How can a protein cover the greasy part of a surface without stranding the charges beside it? That was the problem posed by a hemerythrin-like domain-containing protein from an unclassified Rhizobium. Its largely helical site mixed acids with leucines, a phenylalanine and a histidine. All the structures and binding effects here came from prediction, and none was measured in a laboratory.

The target sequence was: MQAVRLIHAGKMALCAELEDIADRLPGNVDELACLSLAERLLPGLRHAHAYEENVLFPLYDQIASYDRASLSTDRLRTEHVADAFFADDITAMLFELGHAGRLRDPETFGFMLRGFFEGLRRHVAFEVEHVAAVIADRTVRSLT

The starting minibinder, 72 residues long, was: MKTTIFFDKNGEVKLRDFGERVSLSYLIGEDPEKVDEEGKKIVEEVEKKYNLEVLRSKSVEDQYIASFEKKN

Folding the sequences together gives this model.
């Protein structure tokens, strides 16, 4: 549905912003972009997680239970917790980078960023292919 | 880190005190054309009220962002 598309597009936009910062390291830092992203990263994820966990996953779990499907959203909920912890660490470093214009170890931060946004991209792709698609298919069938 | 949040007529203003630096985030609700104009006004008010000097600021989407240093 359109709400799901907006949530996933928002996560992908955050990934693109994180990638741009990683690509500029160690040198051409946009300090205000770092501060802006530091303010938005974790709240953006929490907003998306709230919708997914309170709306999307319960719909999927209900369908899965009815059809005896084996996929459970518990793994995705666990990934949300890990991503939020990871995002908190990244946020602290984005604030430092935005305030100072540099980091002691920009190479390590670059690896952290890439690990995070590549993981987030995989997480979104999984939700699109295996959660959102199942709900959409069931909706079509119930209208027939 | 100390965070102060207050609301202006247009939106939420958040100040974060990191010791040597302070950051401002001003999330303006509905009117992106006003983001730059209202952001500059809030930065001036914050400079005076908290004895800060703005180092840099700009609009990013519907948000105004600034970085300050503390005055003596």
């Amino acid at each position: 549905m359109q709400a799901v598309r907006l949530i996933h597009a928002g996560k992908m936009a955050l990934c693109a912003e994180l990638e741009d910062i990683a690509d500029r390291l160690p040198g051409n830092v946009d300090e205000l972009a770092c501060l802006s992203l530091a303010e938005r990263l974790l709240p953006g994820l929490r907003h998306a997680h709230a919708y997914e966990e309170n709306v999307l996953f319960p719909l999927y779990d209900q369908i899965a239970s009815y059809d005896r499907a084996s996929l459970s959203t518990d793994r995705l909920r666990t990934e949300h917790v890990a991503d939020a912890f990871f995002a908190d660490d990244i946020t602290a470093m984005l604030f430092e980078l935005g305030h100072a214009g540099r980091l002691r170890d920009p190479e390590t931060f670059g690896f952290m960023l890439r690990g995070f946004f590549e993981g987030l991209r995989r997480h979104v792709a999984f939700e699109v292919e295996h959660v959102a698609a199942v709900i959409a298919d069931r909706t079509v069938r119930s209208l027939t | 880190m100390k965070t102060t949040i207050f609301f202006d007529k247009n939106g939420e203003v958040k100040l974060r005190d990191f010791g040597e630096r302070v950051s401002l985030s001003y999330l303006i609700g509905e009117d992106p054309e006003k983001v730059d104009e209202e952001g500059k006004k809030i930065v001036e008010e914050v400079e005076k009220k908290y004895n800060l000097e703005v180092l840099r600021s700009k609009s990013v989407e519907d948000q105004y962002i600034a970085s300050f240093e503390k005055k003596n």

It faced the site with its strands and loops. Each new design mutated the working design, meaning the best binder so far, and was compared with it.

## Design 1: R16Y

We began with R16Y on the binder's second strand, where arginine formed a salt bridge with target E39 and lay against F95. The predicted outcome for binding was a gain, and this became the working design.

Tyrosine hydrogen-bonded to E39, rested against both E39 and F95, and made a backbone hydrogen bond to target H99. A flat ring probably suited this partly greasy patch better than a flexible, charged chain.

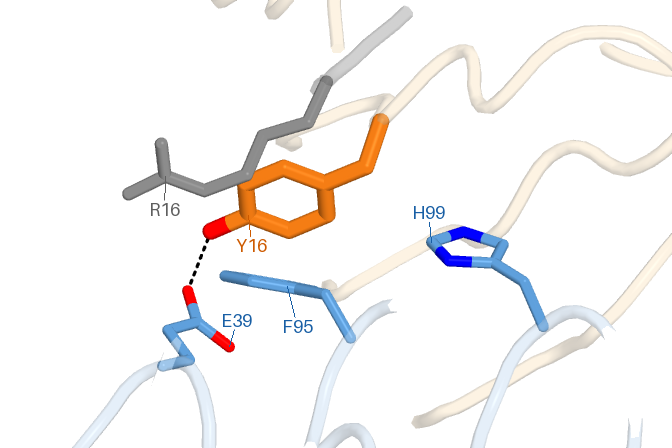
R16Y beside target E39, F95 and H99, with the old side chain gray, the new one orange and target residues blue. Here and below, any dashes link polar atoms that lie close in one sampled model; the discussion ignores those that don't recur across predictions.

## Design 2: F18D

F18D replaced a loop phenylalanine that touched target F95, E96 and H99. This variant was predicted to be a stronger binder, so it was carried forward.

Aspartate gave up F95 and E96 but stayed against H99 and hydrogen-bonded to it. That directed interaction may have been worth more than the ring's broader contact.

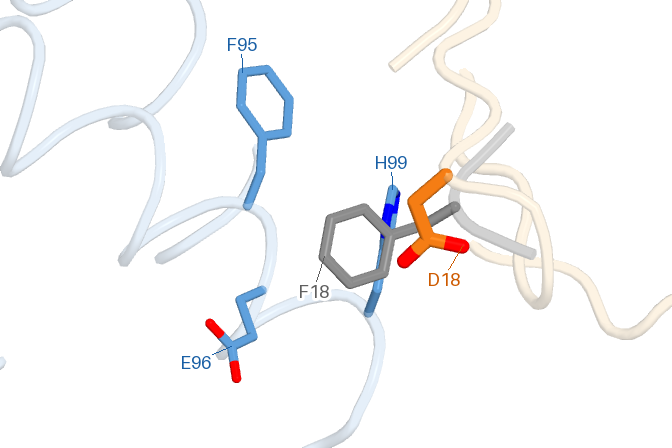
F18D with target F95, E96 and H99.

## Design 3: D18F, R56Y, K58I

D18F removed that hydrogen bond to H99. On the fourth strand, R56Y and K58I replaced residues that paired with target E31 and D30, respectively, and flanked L32. The computed verdict was severe impairment.

No reliable binding pose emerged. Losing the salt bridges was a plausible cause, but this design could not separate the three mutations.

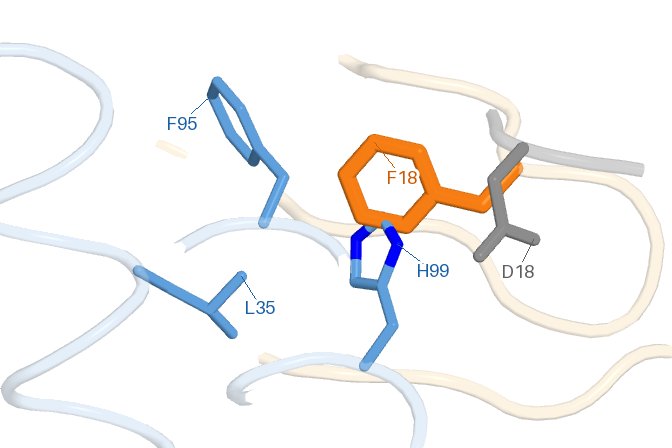
D18F, overlaid on the earlier pose, with target L35, F95 and H99.

## Design 4: D18N

D18N turned the aspartate bonded to target H99 into an amide of similar size. Predicted binding strength shrank sharply.

The binder could not be placed with confidence. Charge may have mattered, but neutral phenylalanine had supported a pose here earlier, so the contacts left the size of this loss unexplained.

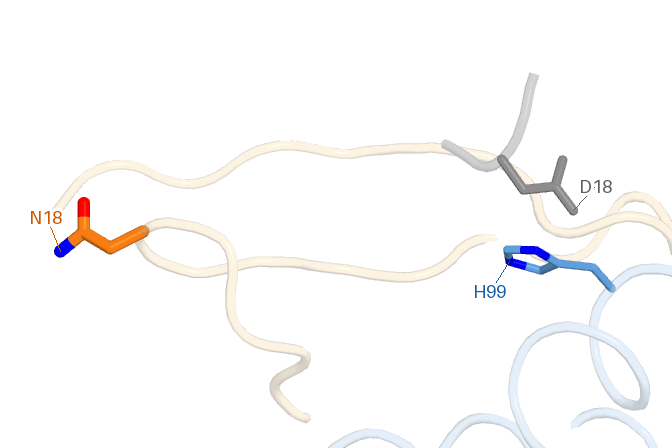
D18N, overlaid on the earlier pose, with target H99.

## Design 5: V22N, R56N, A66D

V22N and A66D changed strand residues that only grazed target H99 and L32, respectively, while R56N replaced the partner of E31. This form was predicted to perform far worse than the working design.

It had no dependable pose. Asparagine could not keep the salt bridge, and aspartate brought another acid toward an acidic site, but either explanation remained a guess.

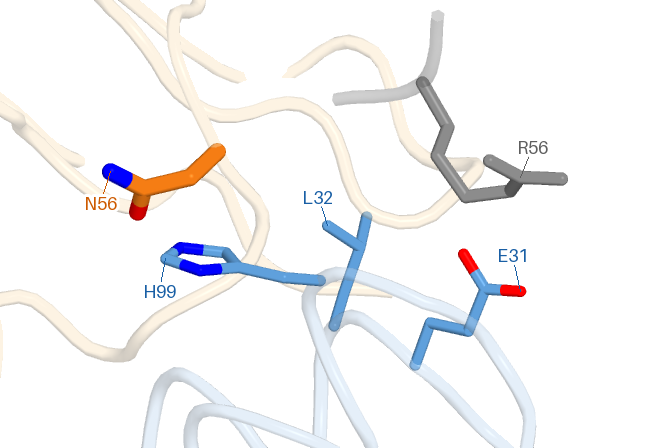
R56N, overlaid on the earlier pose, with target E31, L32 and H99.

## Design 6: R56H, I65V, A66L

R56H again altered the partner of target E31. On the fifth strand, I65V shortened a residue lying against L32 and S36, and A66L enlarged its neighbor at the edge of L32. The modelled outcome was a large loss.

The complex was again unresolved. Histidine, short and mostly neutral, was probably a poor stand-in for arginine, though the other mutations could have contributed.

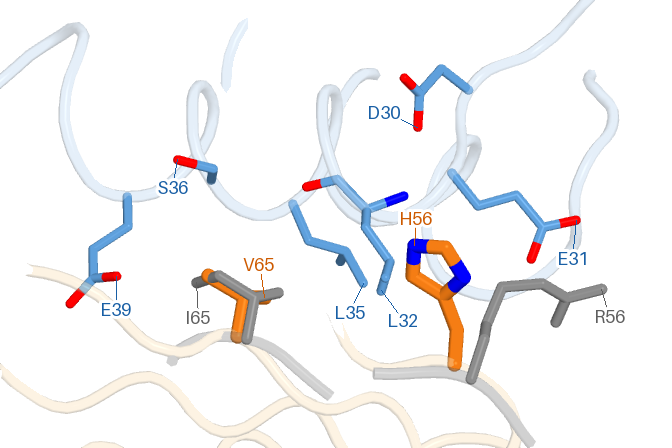
R56H and I65V, overlaid on the earlier pose, with target D30, E31, L32, L35, S36 and E39.

## Design 7: K58I

K58I by itself replaced the lysine that paired with target D30 and leaned on L32. The variant was expected to be a much weaker binder.

No convincing pose was found. Isoleucine offered carbon for L32 but nothing for D30, suggesting that the charge mattered. This mutation alone could have accounted for design 3.

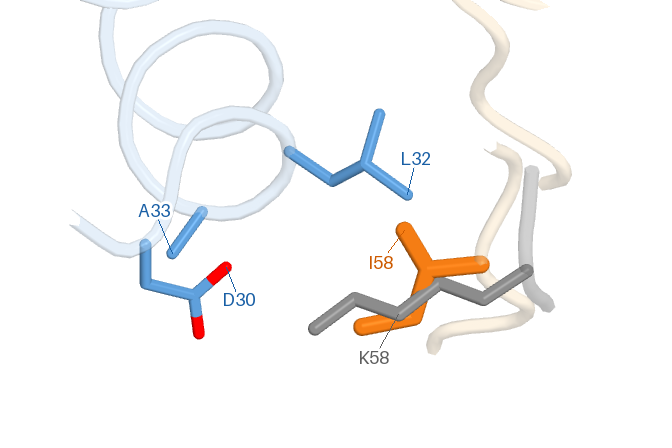
K58I, overlaid on the earlier pose, with target D30, L32 and A33.

## Design 8: K14A, D18E, I65L

K14A removed a salt bridge to target E39, D18E lengthened the partner of H99, and I65L reshaped the residue against L32 and S36. The predicted verdict was heavy impairment.

The binder adopted a different pose, with L65 against target R46 and F85 and no lasting contact from A14 or E18. Several anchors had perhaps weakened together, and none could be singled out.

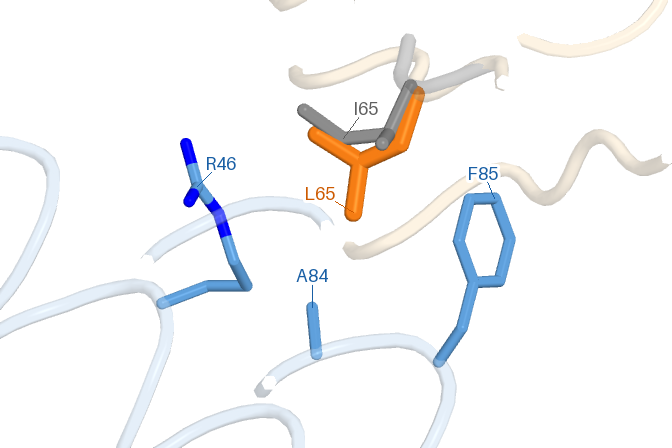
I65L, with the old binder overlaid on the new pose, near target R46, A84 and F85.

## Design 9: K34N, R56K, K58R

K34N changed a binder helix residue with no stable target contact. R56K and K58R exchanged the basic residues paired with target E31 and D30 on either side of L32. Predicted binding strength grew, and all three entered the working design.

Both salt bridges and the L32 contacts survived, while N34 still had no steady partner. Binder V60 now met target S36 and I65 reached L35, although binder E61 approached the like-charged E17. The exchange may have seated the strands better, but no single mutation could take the credit.

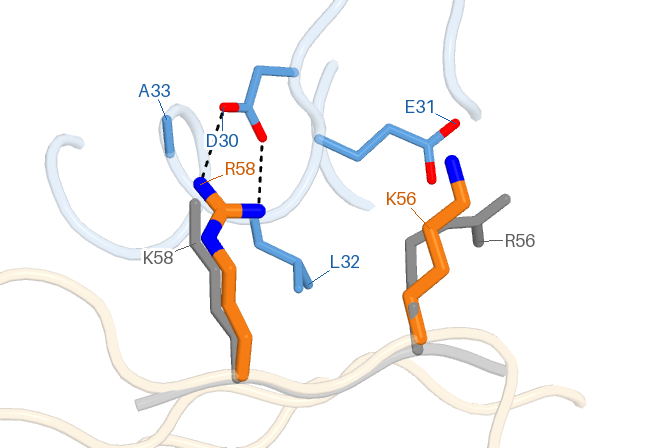
K58R and R56K with target D30, E31, L32 and A33.

## Design 10: R58M

R58M put a long, neutral chain where arginine had engaged target D30 and L32. In the prediction, this form performed far worse than the working design.

Methionine kept L32 but lost D30, and binder R21 left target H99's side chain to pair with E31. As with isoleucine, greasy contact apparently could not replace a positive charge at position 58.

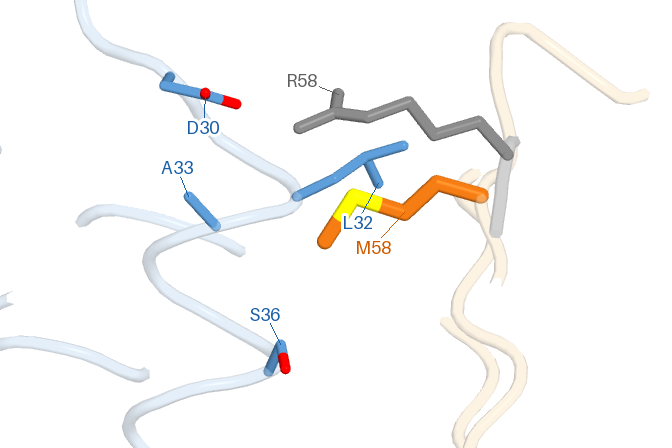
R58M with target D30, L32, A33 and S36.

## Design 11: I65L

I65L, this time alone, changed the isoleucine nestled against target L32, L35 and S36. The computed outcome was a loss.

Leucine touched the same residues, but binder R21 lost its hold on target H99 and Y16 stopped resting against E39. Moving the side-chain branch may have nudged the whole sheet, since the local contacts offered no explanation.

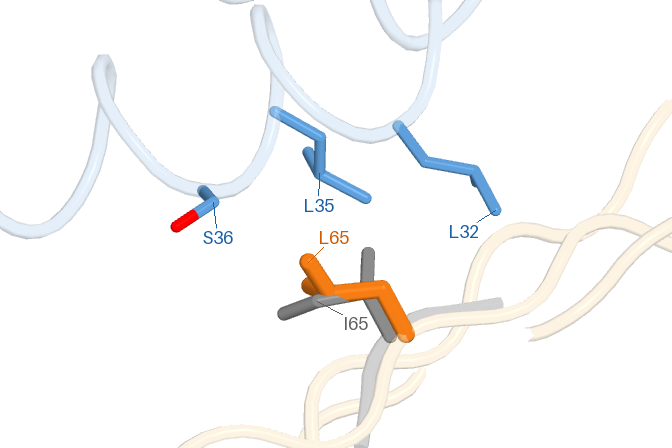
I65L with target L32, L35 and S36.

## Design 12: Q63D

Q63D replaced a fifth-strand glutamine that hydrogen-bonded to target S36 and E39 and touched R40. The variant was predicted to be an about equally effective binder, and the working design kept glutamine.

Aspartate lost those contacts and sat near the negative E39. That this cost so little suggested a forgiving position.

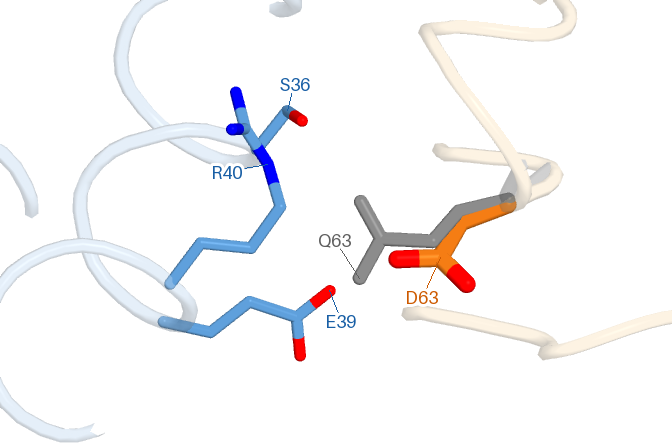
Q63D with target S36, E39 and R40.

## Design 13: S67F

S67F put a ring on the fifth strand, where serine just brushed target L32 and L35. The modelled verdict was marked impairment.

Phenylalanine touched target E31, L32, L35, G98 and H99, but binder M1, R21 and S23 lost their packing against F95, H99 and L35, respectively. The ring probably acted as a wedge, making contacts at its neighbors' expense.

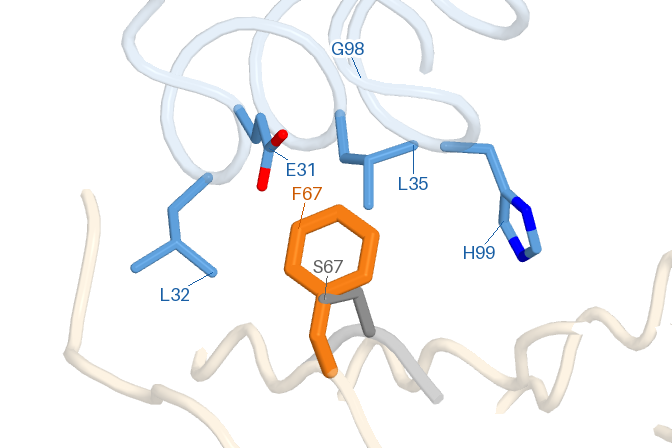
S67F with target E31, L32, L35, G98 and H99.

## Design 14: Y16F

Y16F removed the hydroxyl bonded to target E39 from the ring lying against E39 and F95. Predicted binding strength persisted at about the same level, and tyrosine stayed.

Phenylalanine kept the packing, which suggested that the ring mattered more than the hydroxyl. Binder D18 and S23 also lost their hydrogen bonds to target H99, so those bonds were apparently dispensable in this variant.

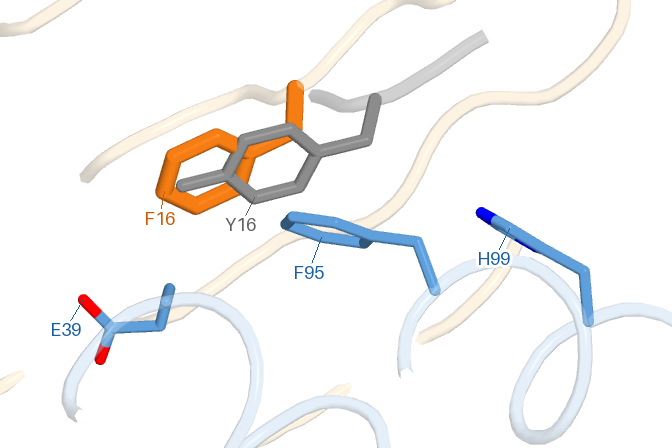
Y16F with target E39, F95 and H99.

## Design 15: K56Y

K56Y replaced the lysine that paired with target E31 and touched L32. This form was expected to perform far worse than the working design.

It gave no trustworthy pose. Bulk may have contributed, but lost charge was the common thread with the asparagine and histidine tried here alongside other mutations.

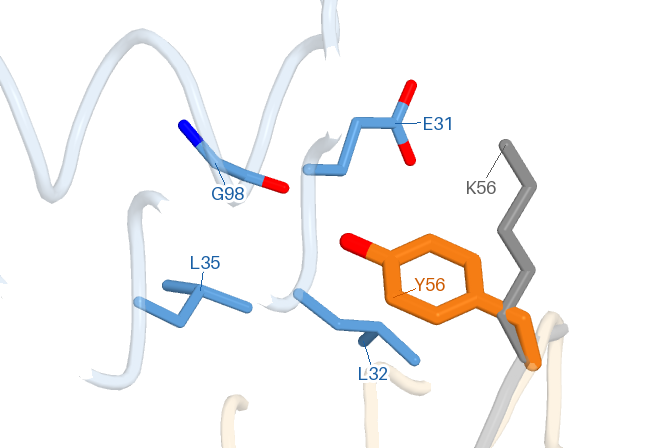
K56Y, overlaid on the earlier pose, with target E31, L32, L35 and G98.

## Design 16: A66R

A66R enlarged an alanine that only skimmed target L32 and L35. The predicted outcome was a large loss.

The pose became uncertain, leaving no contacts to explain why. Like the earlier designs carrying aspartate or leucine here, it was consistent with little spare room, either at the interface or within the binder's fold.

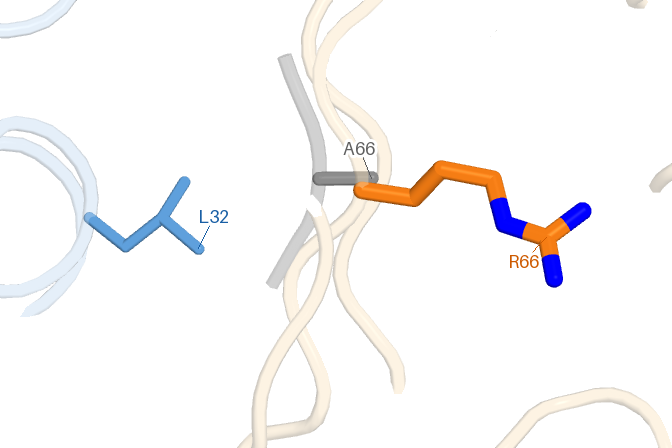
A66R with target L32.

## What the target wanted

The best binder was design 9, carrying R16Y, F18D, K34N, R56K and K58R. It was predicted to bind far better than the start, with a confidently modelled interface.

Its sequence was: MKTTIFFDKNGEVKLYDDGERVSLSYLIGEDPENVDEEGKKIVEEVEKKYNLEVLKSRSVEDQYIASFEKKN

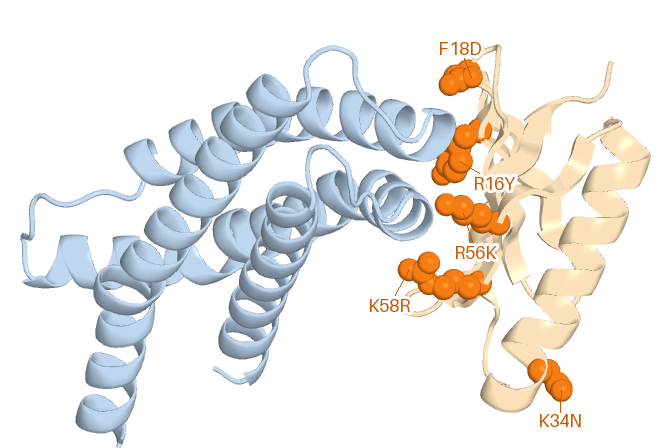
The final complex, with the target pale blue, the binder pale orange and side chains that differ from the start as orange spheres.

The predictions favored long, positive side chains at binder positions 56 and 58, reaching past target L32 to E31 and D30. They favored an aromatic ring at 16 against E39 and F95, aspartate at 18 beside H99, and isoleucine at 65 over L32, L35 and S36. Binder K14 also paired with E39, though it was never tested alone, while position 63 tolerated an acid.

What they disfavored was neutralizing 56 or 58, even the modest swaps to asparagine at 18 or leucine at 65, and adding bulk at 66 or 67, where small residues seemed to let the sheet sit close to the target.